Researcher: How does a small helical binder grip a surface where acidic and basic side chains mingle with small hydrophobic patches and exposed loop backbone? That is the problem posed by the aggregation factor core from Sulfitobacter.

The target sequence: MIRTATCLLLLWAGAAQADLSLRFVEGAPKDRFVLTNDGTCPLAEATLTLDIGAAPAGLLFDTTPGGAGVDVHQPFDVIEGRGALLGVPELADGDTVLTLNLAGLPPEGVVSFTVDVDDSGTGRPETITGSEIAGAVVTLVLGETTLEMAFSDQAVAVIPIAPCTS

The starting 66-residue minibinder: QSYEYLKREDERLLEILRARAEERKRLGGYSKAAVERDYYLNETLFELRDRIAEYEREERARRAAQ

Modeller: Its two helices lie against the target's strands and loops. Every structure and binding change here is computed, not measured. Each round modifies the parent, meaning the best design so far.

Researcher: Take p.Asp50Leu, in helix 2, where the binder's aspartate forms a salt bridge with target Arg32. Is predicted binding stronger or weaker?

Modeller: Weaker, and the variant has no reliable pose. Leucine cannot pair with arginine's charge, which probably explains the loss.

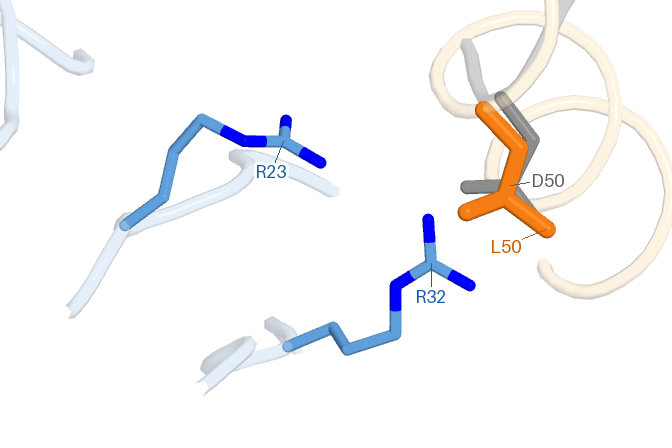
The p.Asp50Leu swap on the parent's pose, with the old side chain gray, the new one orange, and target Arg23 and Arg32 blue. In every panel, a dashed line is a polar contact in that particular model; only those that persist from model to model count as bonds in the text.

Researcher: In p.Ala53Glu, the helix 2 alanine only grazes target Arg23. Is the variant a poorer binder than the parent?

Modeller: No, it is predicted to bind better, and becomes the parent. Contact remains marginal, but an acid near that arginine may add electrostatic attraction.

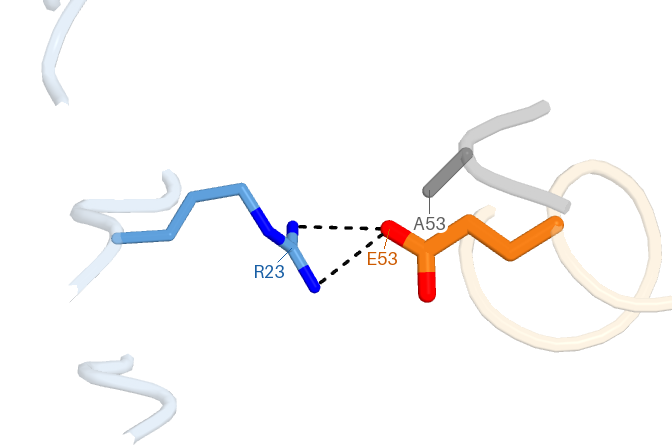
The p.Ala53Glu swap beside target Arg23.

Researcher: Next come p.Gly29Arg in the binder's loop, with p.Arg37Ile and p.Glu53Ala in helix 2. Only Glu53 even brushes the target, at Arg23. Tighter or looser?

Modeller: Far looser by prediction, with no dependable placement. Undoing the helpful glutamate may contribute, but the three effects cannot be separated.

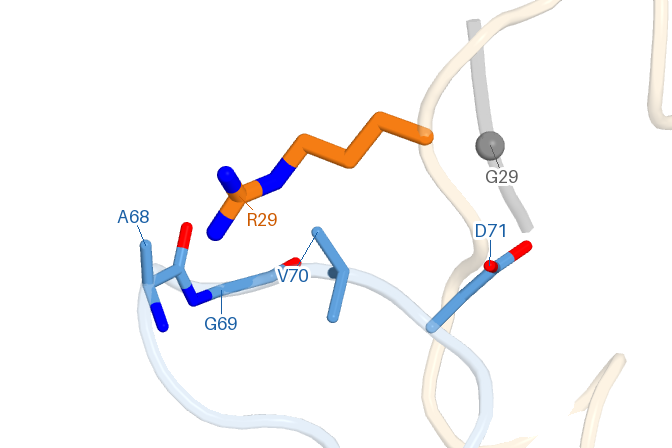
The p.Gly29Arg swap on the parent's pose, near target Val70 and Asp71.

Researcher: What about p.Arg18Tyr, p.Tyr30Phe and p.Asp50Glu? Binder Arg18, in helix 1, pairs with target Glu26 and touches Thr127. Loop residue Tyr30 has no lasting contact, and Asp50 pairs with target Arg32. Stronger or weaker?

Modeller: Much weaker in the model, with the pose unresolved. Removing one salt bridge and lengthening the acid in another could both hurt.

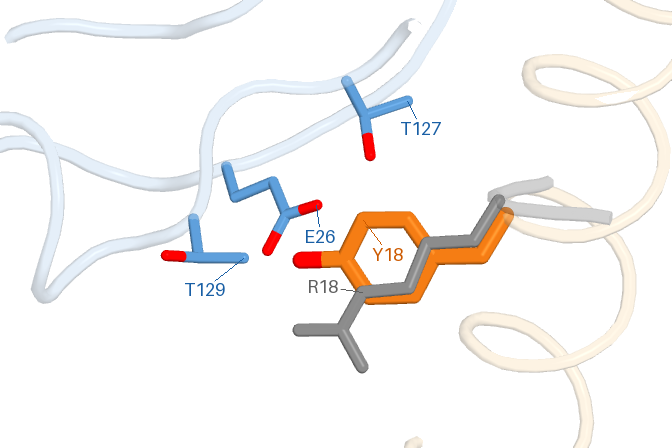
The p.Arg18Tyr swap on the parent's pose, near target Glu26 and Thr127.

Researcher: With p.Ala21His, a helix 1 alanine that lightly touches target Ala28, Glu126 and Thr127 is replaced. A poorer binder?

Modeller: Yes, predicted to be poorer. Its placement is uncertain, though the ring may crowd the target's loops.

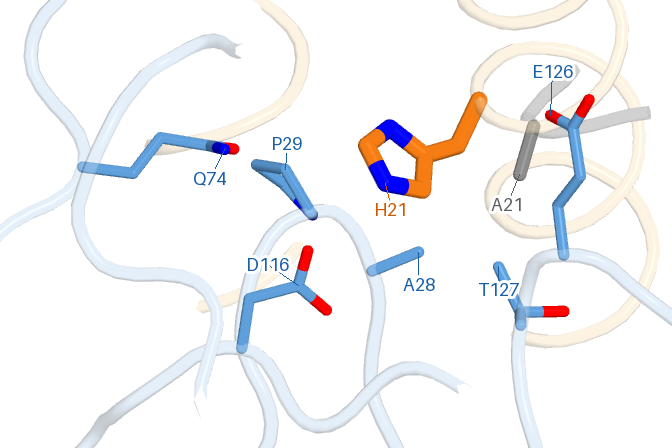
The p.Ala21His swap among target Ala28, Glu126 and Thr127.

Researcher: In helix 2, p.Arg49Asp replaces an arginine resting on target Val25. Tighter or looser?

Modeller: Computed binding is far looser, without a trustworthy pose. In this parent, shortening the side chain and reversing its charge may disturb the fit against the strand.

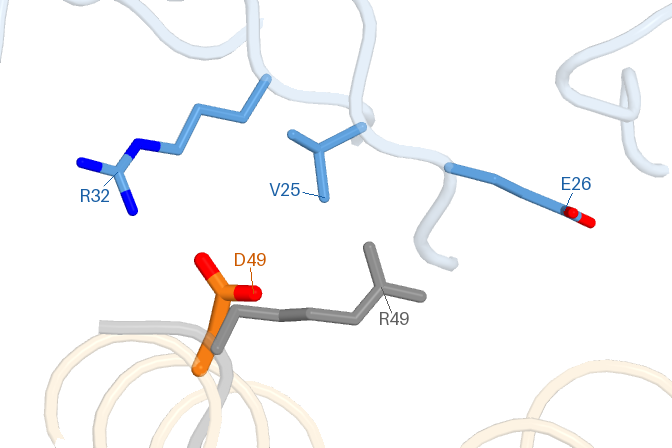
The p.Arg49Asp swap on the parent's pose, near target Val25, Glu26 and Arg32.

Researcher: Then p.Ala21Lys, at the alanine skimming target Ala28, Glu126 and Thr127. Stronger or weaker?

Modeller: Weaker, the prediction says. Yet the lysine lies against target Ala28 and bridges to Asp116 and Asp118, while binder Tyr30 gains contact with target Val72. These contacts don't explain the loss.

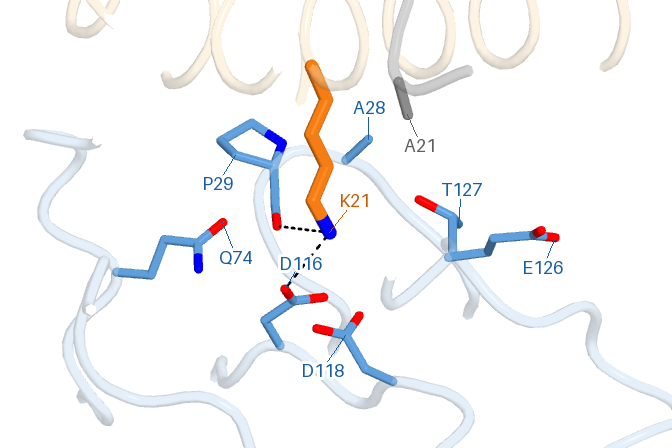
The p.Ala21Lys swap near target Ala28, Asp116 and Asp118.

Researcher: For p.Phe46Val, the helix 2 ring covers target Val25, Gly27, Asp31 and Arg32. Is the variant a poorer binder?

Modeller: Yes, far poorer as modelled, with no clear docking position. Valine is probably too small to span that patch.

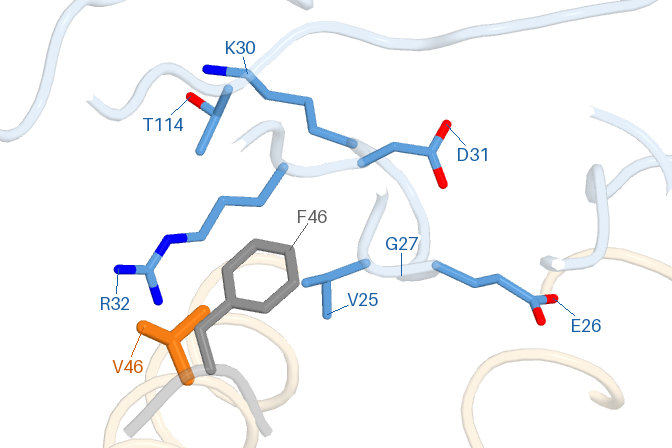
The p.Phe46Val swap on the parent's pose, over target Val25, Gly27, Asp31 and Arg32.

Researcher: And p.Ala21Glu, again where alanine just reaches target Ala28, Glu126 and Thr127? Tighter or looser?

Modeller: Predicted looser, with an uncertain pose. Nearby target acids may repel it, but histidine and lysine also lose, suggesting limited room in this parent.

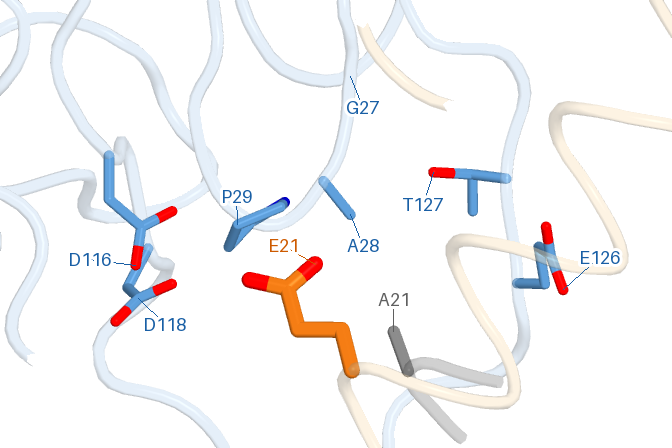
The p.Ala21Glu swap near target Asp116, Asp118 and Glu126.

Researcher: Consider p.Asn42Ala. This helix 2 asparagine sits against target Gly27, Ala28 and Pro29, and hydrogen-bonds to the backbone of Ala28 and Lys30. Stronger or weaker?

Modeller: Expected binding is much weaker, and no pose is convincing. Alanine lacks the amide that likely fastens the helix to this loop.

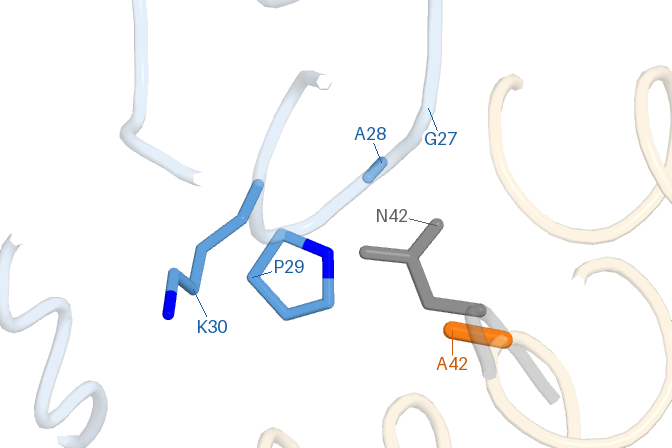
The p.Asn42Ala swap on the parent's pose, beside target Ala28, Pro29 and Lys30.

Researcher: In helix 1, p.Leu17Glu replaces a leucine leaning on target Ala28. A poorer binder?

Modeller: Yes, far poorer in the prediction, and not reliably placed. A charge against that nonpolar spot may shed water without gaining a partner.

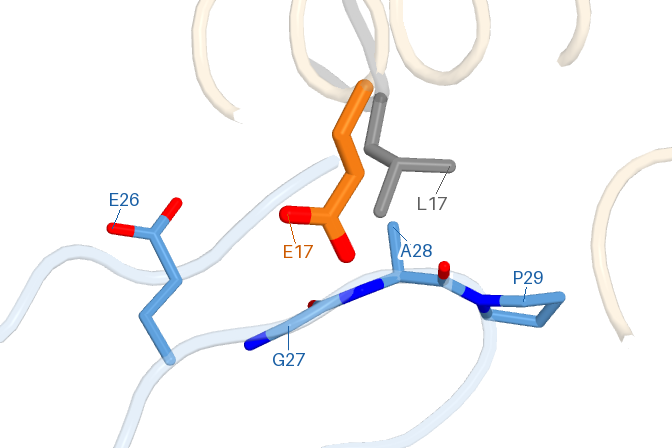
The p.Leu17Glu swap on the parent's pose, near target Glu26 and Ala28.

Researcher: Now p.Ala21Lys, p.Asn42Gln and p.Arg49Asp together. The alanine grazes target Ala28, Glu126 and Thr127, the asparagine holds the target loop from Gly27 to Lys30, and the arginine rests on target Val25. Tighter or looser?

Modeller: Far tighter by prediction, so all three carry forward. Binder Lys21 touches target Ala28 and pairs with Asp116. Binder Gln42 lies along target Ala28 to Lys30, keeping the Lys30 backbone bond. Binder Asp49 retains target Val25 and bridges to Arg23. Elsewhere, binder Glu53 settles against target Arg23 and binder Arg57 pairs with target Asp38, while binder Leu17 leaves target Ala28.

Two of these swaps lose individually, so the effects appear interdependent, perhaps through a small reseating of the helices. No single swap earns the credit.

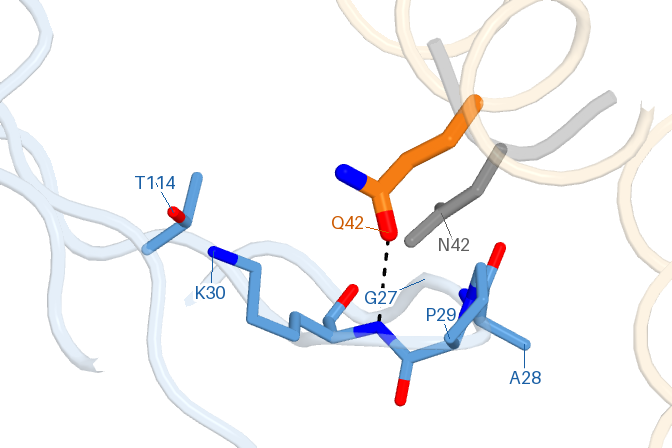
The p.Asn42Gln swap beside target Ala28, Pro29 and Lys30.

Researcher: The next round combines p.Glu47Tyr and p.Ile52Leu, at helix 2 positions without persistent target contacts. Stronger or weaker?

Modeller: Much weaker, as computed. Neither new residue engages the target, but binder Tyr39 loses its backbone bond to target His73, and binder Phe46 loses target Gly27 and Asp31. The harm seems indirect.

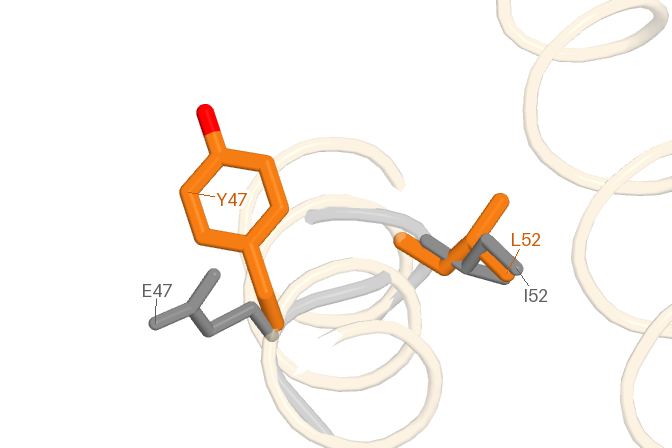
The p.Glu47Tyr and p.Ile52Leu swaps, with no target residue close enough to draw.

Researcher: What of p.Val35Tyr with p.Asp50Tyr? In helix 2, the valine touches target Val72 and the aspartate pairs with target Arg32. A poorer binder?

Modeller: Yes, predicted to be far poorer, with no settled pose. The missing salt bridge, the added bulk, or both could be responsible.

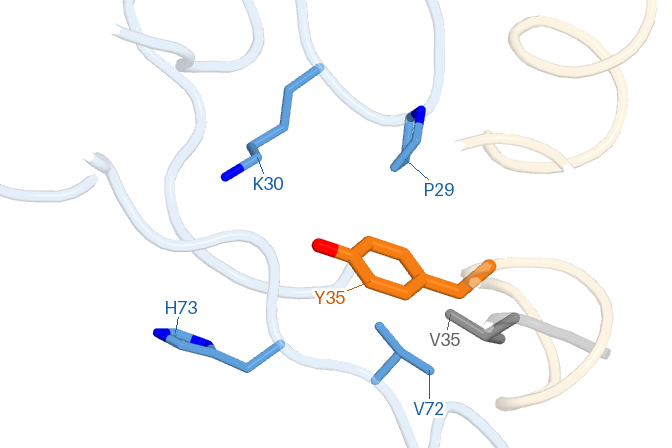
The p.Val35Tyr swap near target Val72 and His73.

Researcher: In p.Asp10Tyr, the helix 1 aspartate has no regular target partner. Tighter or looser?

Modeller: Far looser in the model. The tyrosine brushes target Val25 and the binder shifts. Its Leu17 gains target Gly27 and Ala28, and its Arg18 gains packing on target Glu26. But binder Lys21, Asp38 and Tyr39 lose target Asp116, Pro29 and Lys30, respectively, apparently a costly trade.

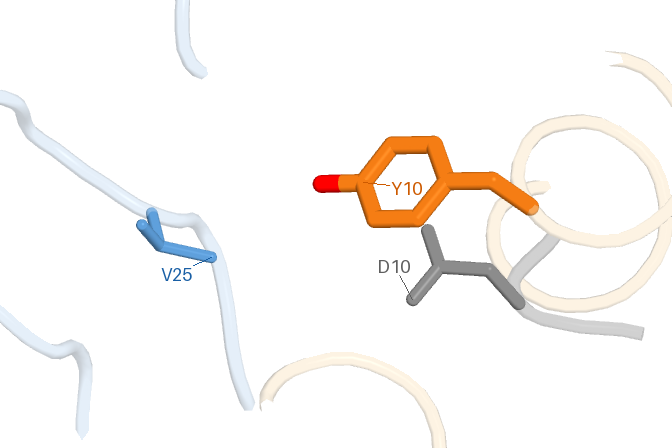
The p.Asp10Tyr swap near target Val25.

Researcher: Next door, p.Glu11Leu replaces another acid without a consistent target contact. Stronger or weaker?

Modeller: Neither; predicted binding is about equal, and the parent stays. Leucine also finds no partner, which probably explains the indifference.

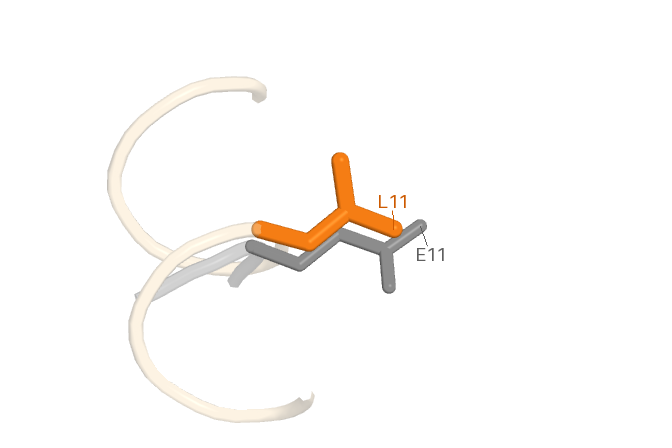
The p.Glu11Leu swap, with no target residue close enough to draw.

Researcher: Take p.Lys25Ile, p.Tyr39Phe and p.Arg57Pro. The helix 1 lysine touches target Pro125 and bonds to its backbone. In helix 2, the tyrosine contacts target Pro29 and Lys30 and bonds to the His73 backbone, while the arginine pairs with target Asp38. A poorer binder?

Modeller: Yes, far poorer by prediction, with no credible pose. Each swap removes a polar contact group, and proline may distort the helix, so the blame cannot be apportioned.

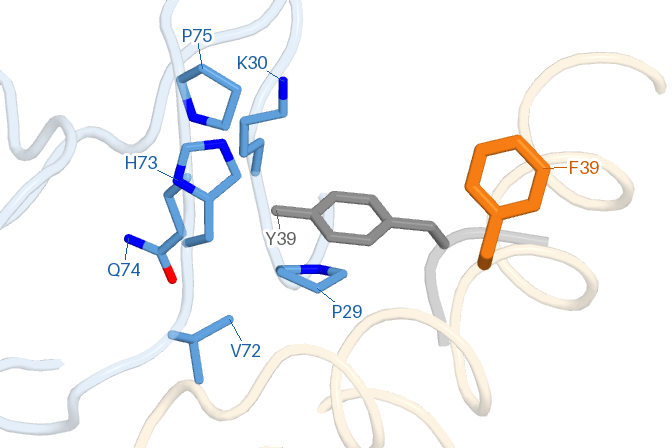
The p.Tyr39Phe swap on the parent's pose, near target Pro29, Lys30 and His73.

Researcher: How about p.Gly29Arg with p.Ile52Leu? The loop glycine skims target Val70, and the isoleucine has no stable target contact. Tighter or looser?

Modeller: Predicted tighter, making this the parent. The new residues engage the target no more than the old, but binder Tyr30 now lies against target Asp71 and Val72 and bonds to the Asp71 backbone. The binder's loop may be better positioned. Each swap also appears in an earlier losing combination, and neither is isolated.

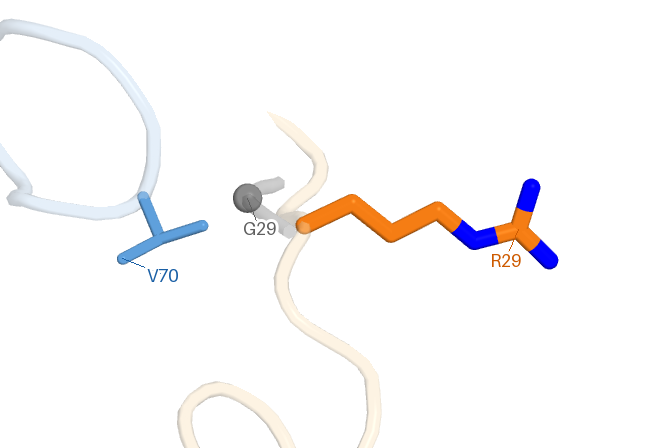
The p.Gly29Arg swap beside target Val70.

Researcher: And p.Phe46Tyr, adding a hydroxyl to the ring on target Val25, Gly27, Asp31 and Arg32? Stronger or weaker?

Modeller: Much weaker, as modelled. The ring now meets target Arg32, Ile79 and Thr114. Binder Leu17 and Lys21 gain target Ala28 and Pro29, respectively, and binder Gln42 bonds to the target's Ala28 backbone, but binder Asp49 loses its bridge to target Arg23. The hydroxyl probably displaces the ring from its patch.

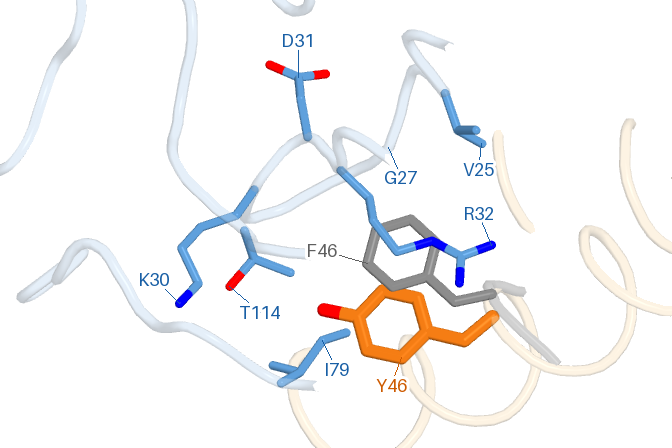
The p.Phe46Tyr swap among target Val25, Arg32, Ile79 and Thr114.

Researcher: Which design comes out best overall?

Modeller: The one carrying p.Ala21Lys, p.Gly29Arg, p.Asn42Gln, p.Arg49Asp, p.Ile52Leu and p.Ala53Glu. It is predicted to bind far better than the start, with a confidently modelled interface.

Its sequence: QSYEYLKREDERLLEILRARKEERKRLGRYSKAAVERDYYLQETLFELDDRLEEYEREERARRAAQ

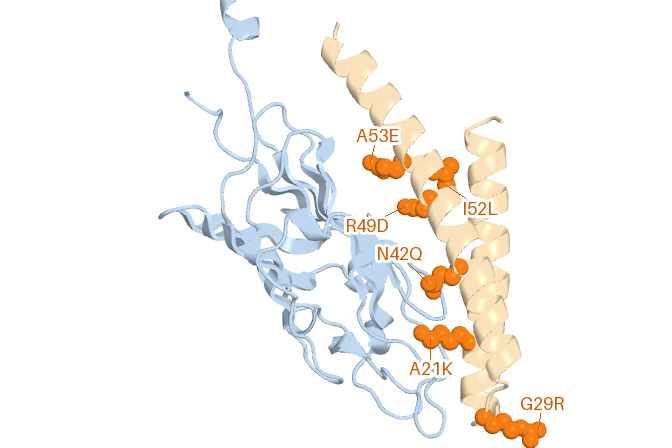
The final complex, with the target pale blue, the binder pale orange, and side chains differing from the start as orange spheres.

Researcher: So what does this target want from a binder?

Modeller: The predictions favor phenylalanine at binder position 46, over target Val25 and Gly27, and an amide at 42 to hold the target's Lys30 backbone. Binder Tyr30 and Tyr39 add packing and backbone bonds along the target loop from Val70 to His73.

Around these, they favor matched charges: binder acids at 49 and 53 for target Arg23 and at 50 for Arg32, and binder bases at 18, 21, 25 and 57 for target Glu26, Asp116, Asp118 and Asp38, respectively. Binder Lys21 and Asp49 are favored together with Gln42, though neither is alone.

They argue against shrinking or hydroxylating binder Phe46, removing the amide at 42 or the acid at 50, and placing glutamate at 17 or 21. Even positions outside the interface deserve care, since tyrosine at 10 shifts the whole modelled pose.